Recognition of a bacterial ferredoxin domain by a helical minibinder

The starting design, a 66-residue minibinder, laid two helices against a bacterial 2Fe-2S ferredoxin-type domain-containing protein. All structures and outcomes described here were computed, and none was measured.

Target sequence: MTELDARVDAELETQSQAAEDQSPGAITIHLDGSTASVPPKPGETLLDSARRAGLGPPFSCEAGNCGTCMALLTEGRATMRTNDALTEDEVDEGYVLTCQAVPDTPTVTVTYDE

Starting design: PSEKKIKFIKKLSKLYERMQDKIDEVLEEAKDAENDPEKAEVLKKMYEDLVEQQKNLKKFLLRRLQ

Structure prediction before any mutation:
Amino acid sequence: MTELDARVDAELETQSQAAEDQSPGAITIHLDGSTASVPPKPGETLLDSARRAGLGPPFSCEAGNCGTCMALLTEGRATMRTNDALTEDEVDEGYVLTCQAVPDTPTVTVTYDE
Amino acid sequence: PSEKKIKFIKKLSKLYERMQDKIDEVLEEAKDAENDPEKAEVLKKMYEDLVEQQKNLKKFLLRRLQ
């Protein structure tokens, strides 16, 4: 590998590793102007990920029927176990109930700040 | 505030209204259950839970406004 090729590969590896290393998980949450990331846990909801990240996410019913935990999904995909609060149009726009939403992709970003 | 933030706040307001509609429905059903104590107790618990949930939704809505 030439010296230039090694630098490019290291830059790409560093950027990829830096994203994972400096963002210690694939679940990123924006709340009240703060951003935190945690590694995903299998079966963990986005709300619980936000709690584990040290944020104070909004919640109430945690059953999918009040909508207090609503956030906008901006990266990745997640499936809601139950959704009795959001309309089909709201889900199509990217809104999720974080108390019910479990990541389907290794990287997910949600924001409560929009 | 940004257009996106206004849209998000409007979504929370719609949720608040939908929850009020649900509370109103539970109250109407409770009137019909005056002579059914088991049903009345279930509806009372439901009402209390919905009111608490709506109060918490309002807190979050106000948090977004301030």

The binder's first helix set Phe8, Lys11, Leu12 and Leu15 around the target's Met70, while its Lys7, Lys11 and Arg18 paired with the target's Glu93 and Glu90. Its second helix ran along the target loop bearing Ser60, Cys61 and Cys66, ending in two arginines that met the target's Asp32. Each candidate carried one replacement in the binder and was compared with the incumbent, the best design up to that point.

1. Carrying Lys22Ser, the binder was predicted to bind worse than the incumbent. Lys22, on the first helix, had only grazed the target's Asn65. Serine has much less reach, but the candidate could not be placed reliably on the target, so the cause remained uncertain.

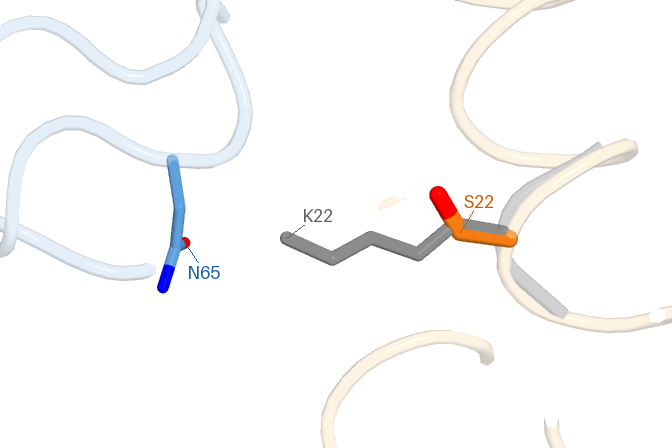
Lys22Ser, laid onto the earlier design's pose beside the target's Asn65, with the old side chain gray, the new one orange and target residues blue. The close-ups each come from a single predicted structure, whose polar contacts are dashed; the text follows the consensus of the predictions, so the two can differ.

2. Introduced near the end of the second helix, Arg64Pro was a predicted setback. The arginine had formed salt bridges with the target's Asp32 and Asp113 and a hydrogen bond to the backbone of Tyr112. No dependable pose emerged, but proline can supply none of these bonds and may also have disturbed the helix.

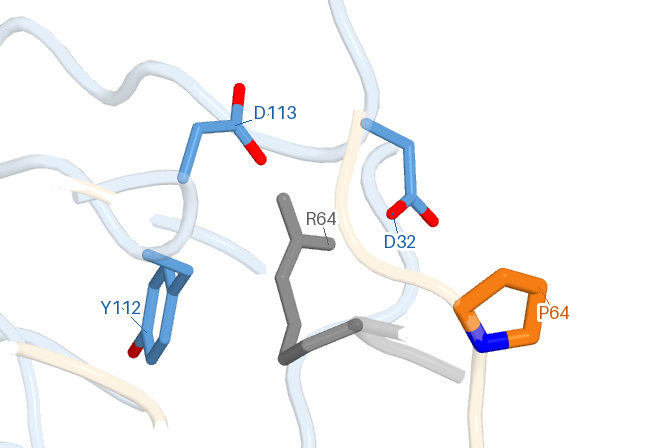
Arg64Pro with the target's Asp32, Tyr112 and Asp113.

3. With Gln53Asp in place, the binder far outperformed the incumbent in predicted binding. The glutamine, on the second helix, had rested against the target's Cys61 and Cys66. Aspartate kept both contacts and also lay against Ser60, forming a hydrogen bond with it. A short hydrogen-bond acceptor apparently suited this loop, and the candidate became the incumbent.

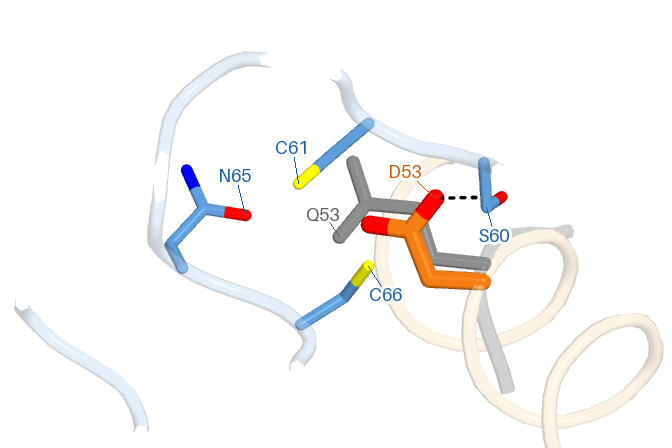
Gln53Asp with the target's Ser60, Cys61, Asn65 and Cys66.

4. Given Leu15Ala, the binder was expected to bind the target worse. Leucine had filled the space among the target's Gly67, Met70, Ala85 and Leu86, whereas alanine merely brushed Met70 and Ala85. The binder's Phe60 and Arg63 also lost contacts. A methyl group was probably too small for this hydrophobic patch.

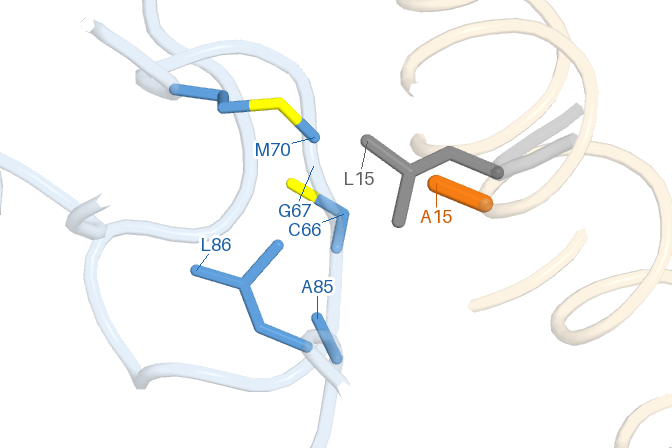
Leu15Ala with the target's Gly67, Met70, Ala85 and Leu86.

5. Once Lys11Val was introduced, the modelled binder became much tighter. Valine retained the lysine's packing against the target's Met70, Glu90 and Tyr95 but gave up its salt bridge to Glu93, and the binder's Leu15 lost touch with Met70. These contacts alone did not explain the gain; perhaps a compact nonpolar group was easier to bury than a flexible, charged one. The new incumbent carried Asp53 and Val11.

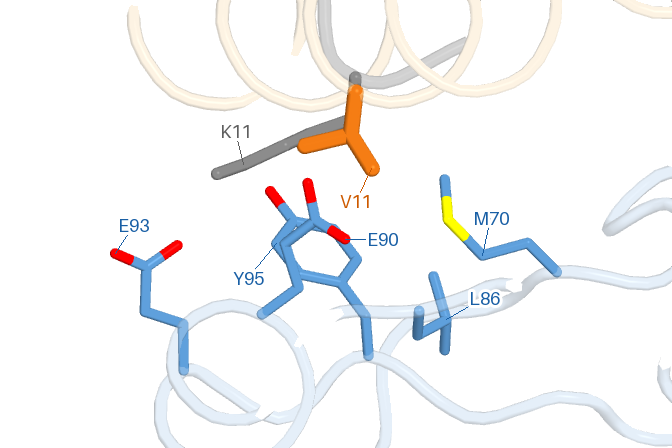
Lys11Val with the target's Met70, Glu90, Glu93 and Tyr95.

6. For Lys5Arg, the predicted result was parity with the incumbent. Lysine, early in the first helix, had scarcely reached the target's Glu114. Arginine lay against it without forming a salt bridge, and the binder's Phe8 picked up the target's Leu72. These additions seemed to count for little, and lysine stayed.

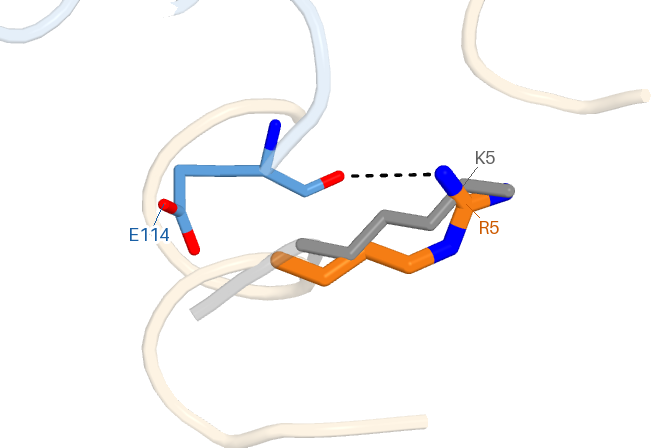
Lys5Arg with the target's Glu114.

7. Carrying Lys14Glu, the binder had weaker predicted binding than the incumbent. Lys14 had made only glancing contact with the target's Glu90, but glutamate put a second negative charge close to it. Repulsion plausibly outweighed a new contact between the binder's Lys7 and the target's Tyr95.

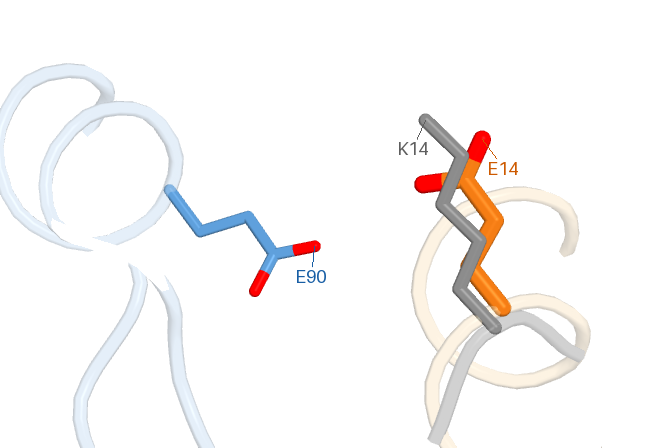
Lys14Glu with the target's Glu90.

8. Introduced into the first helix, Phe8Asn was a severe setback for computed binding. The ring had packed against the target's Met70, Ala71, Tyr95, Tyr112 and Glu114. Asparagine reached only Asp113 and Glu114, hydrogen-bonding to the latter's backbone, and the binder's Phe60 came away from the target's Thr68 and Tyr112. One polar bond seemed a poor substitute for a broad nonpolar surface.

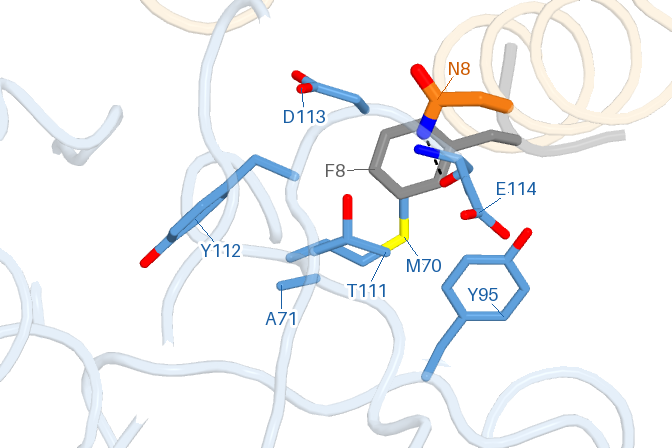
Phe8Asn with the target's Met70, Ala71, Tyr95, Tyr112, Asp113 and Glu114.

9. With Leu12Asp in place, the binder fell far short of the incumbent in the prediction. Leucine had leaned on the target's Met70, which aspartate hardly reached. On the other helix, the binder's Arg64 lost both salt bridges. A carboxylate was probably costly in these nonpolar surroundings and may have unsettled the wider interface.

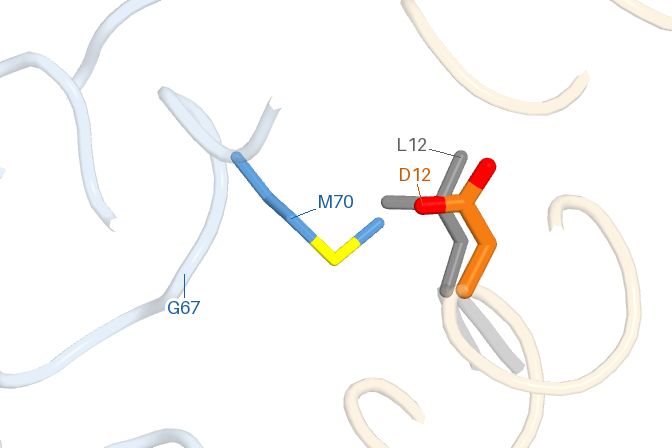
Leu12Asp with the target's Gly67 and Met70.

10. Given Val11Tyr, the binder was expected to bind far worse. Valine had sat against the target's Met70, Glu90 and Tyr95; with tyrosine, the arrangement of the complex was left in doubt. Since valine had also surpassed lysine, the site may have favored a compact side chain.

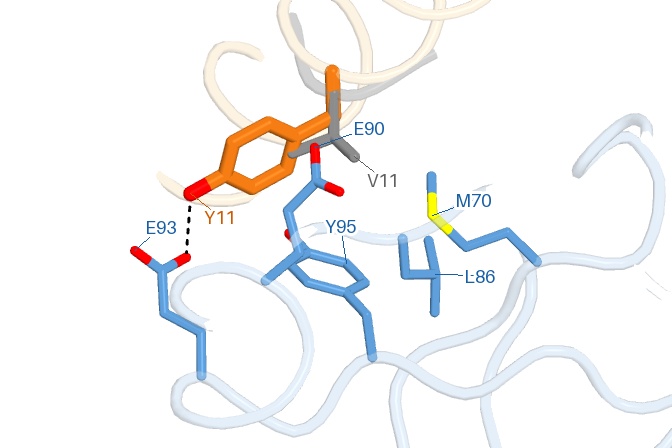
Val11Tyr with the target's Met70, Glu90, Glu93 and Tyr95.

11. Once Arg18Ile was introduced, predicted binding became much weaker. Arginine had joined a salt bridge with the target's Glu90 to a hydrogen bond with the backbone of Ala85. Isoleucine held no lasting contact, and the binder's Leu15 parted from the target's Leu86. The binder's Lys14 took up Glu90, apparently without making good the loss.

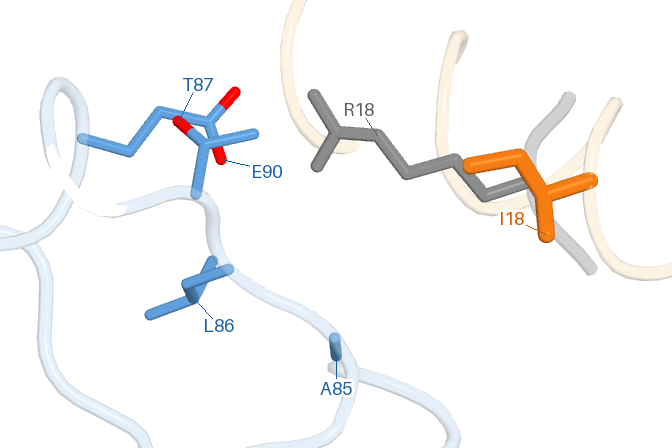
Arg18Ile with the target's Ala85, Leu86, Thr87 and Glu90.

12. For Arg18Lys, the computed result was a large loss relative to the incumbent. Lysine preserved the charge but bonded to the backbone of the target's Asp84 instead of engaging Ala85 and Glu90. Again the binder's Lys14 paired with Glu90 and its Leu15 lost Leu86. Arginine's branched guanidinium group, able to hold two partners at once, seemed to matter beyond its charge.

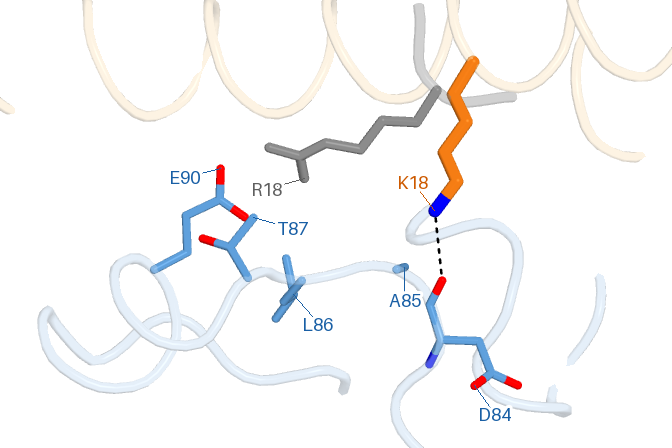
Arg18Lys with the target's Asp84, Ala85 and Glu90.

13. Carrying Asp49Asn, the binder was predicted to bind like the incumbent. Neither side chain at this position on the second helix kept contact with the target, which probably explained why removing the charge mattered so little. Aspartate was retained.

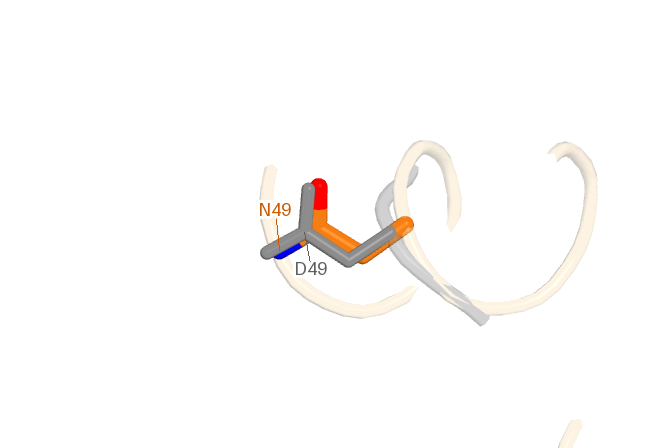
Asp49Asn, with no target residue near enough to be drawn.

14. Introduced into this binder, Phe8Lys was a major predicted setback. Lysine touched the target's Met70 and Glu114 and hydrogen-bonded to the backbones of Met70 and Tyr112, but lost the ring's packing on Ala71, Tyr95 and Tyr112. As with asparagine, the binder's Phe60 left the target's Thr68 and Tyr112, and new polar bonds did not appear to compensate.

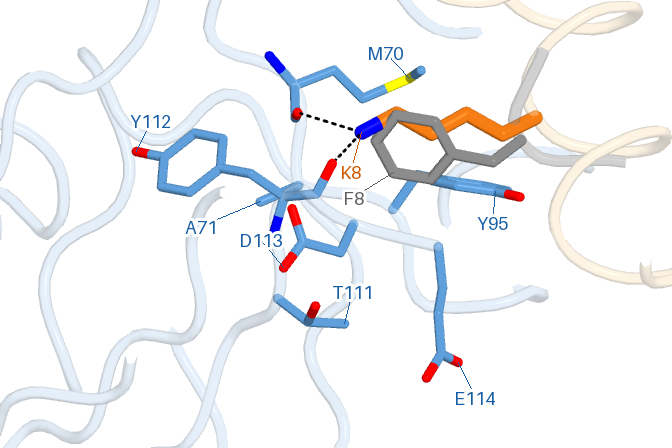
Phe8Lys with the target's Met70, Ala71, Tyr95, Tyr112 and Glu114.

15. With Phe8Tyr in place, the modelled binder underperformed the incumbent, though less severely than with asparagine or lysine. Tyrosine kept the ring's packing partners and added a hydrogen bond to the backbone of the target's Met70, while the binder's Phe60 lost the target's Thr68. The contacts offered no clear explanation, although accommodating the hydroxyl may have carried a cost.

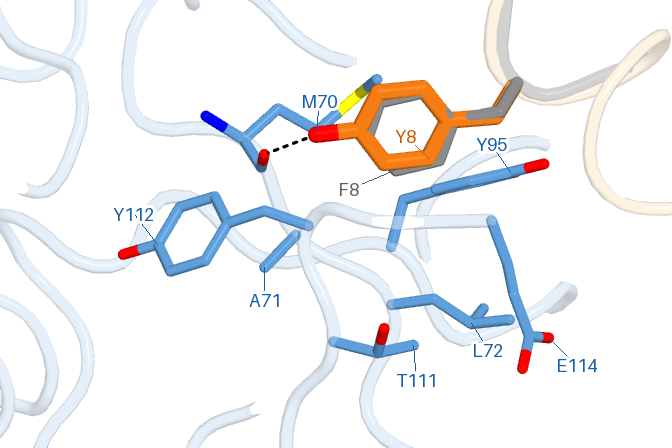
Phe8Tyr with the target's Met70, Ala71, Tyr95, Tyr112 and Glu114.

16. Given Arg18Ser, the binder was expected to bind much worse. Serine kept neither bond to the target's Ala85 and Glu90, and the binder's Lys14 and Leu15 changed contacts as they had with isoleucine and lysine. Nonpolar, basic and small polar replacements had thus all fallen well short, pointing to arginine's particular reach and geometry.

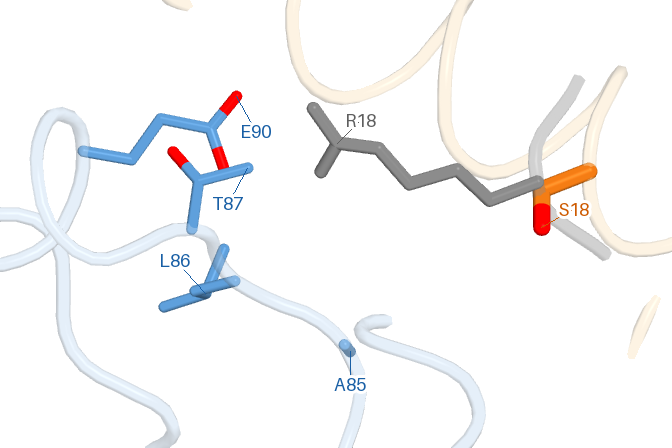
Arg18Ser with the target's Ala85, Leu86, Thr87 and Glu90.

17. Once Met19Leu was introduced, the binder became tighter in the prediction. Leucine lay against the target's Cys66, as methionine had. Nearby, the binder's Leu15 regained the target's Met70, and its Lys22 packed against and hydrogen-bonded to the target's Asn65. The less flexible leucine may have seated this stretch of the first helix better, and the candidate became the incumbent.

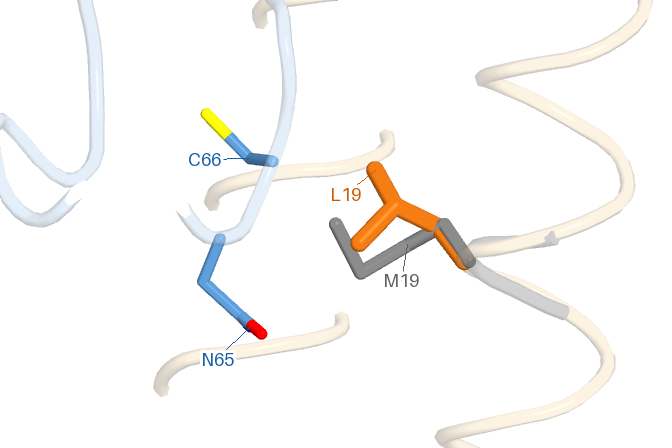
Met19Leu with the target's Asn65 and Cys66.

The best design overall carried Lys11Val/Met19Leu/Gln53Asp. It was predicted to bind far better than the starting design, and its interface was modelled with confidence.

Final design: PSEKKIKFIKVLSKLYERLQDKIDEVLEEAKDAENDPEKAEVLKKMYEDLVEDQKNLKKFLLRRLQ

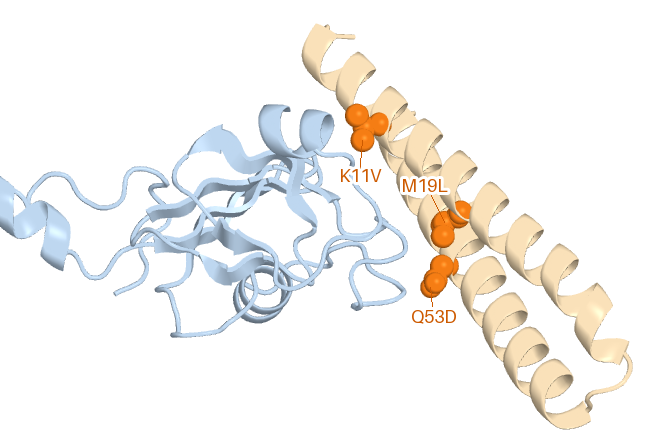
The whole final complex, with the target pale blue, the binder pale orange and the side chains of Lys11Val/Met19Leu/Gln53Asp as orange spheres.

The predictions favored a closely fitted nonpolar face around the target's Met70: phenylalanine at binder position 8, compact valine at 11 and leucines at 12 and 15, with another leucine at 19 against the target's Cys66. Around this face they favored specific polar partners. The binder's Arg18 spanned the target's Ala85 and Glu90, its Lys22 reached Asn65, its Asp53 bonded to the Ser60 loop, and its Arg64 paired with Asp32 and Asp113. Binder positions 5 and 49 each tolerated a conservative replacement.

The predictions disfavored polar groups at binder positions 8 and 12, a long or bulky side chain at 11, shortening at 15 or 22, and proline at 64. They also weighed against a negative charge at 14, beside the target's Glu90, and against every substitute tried for the binder's Arg18, even lysine.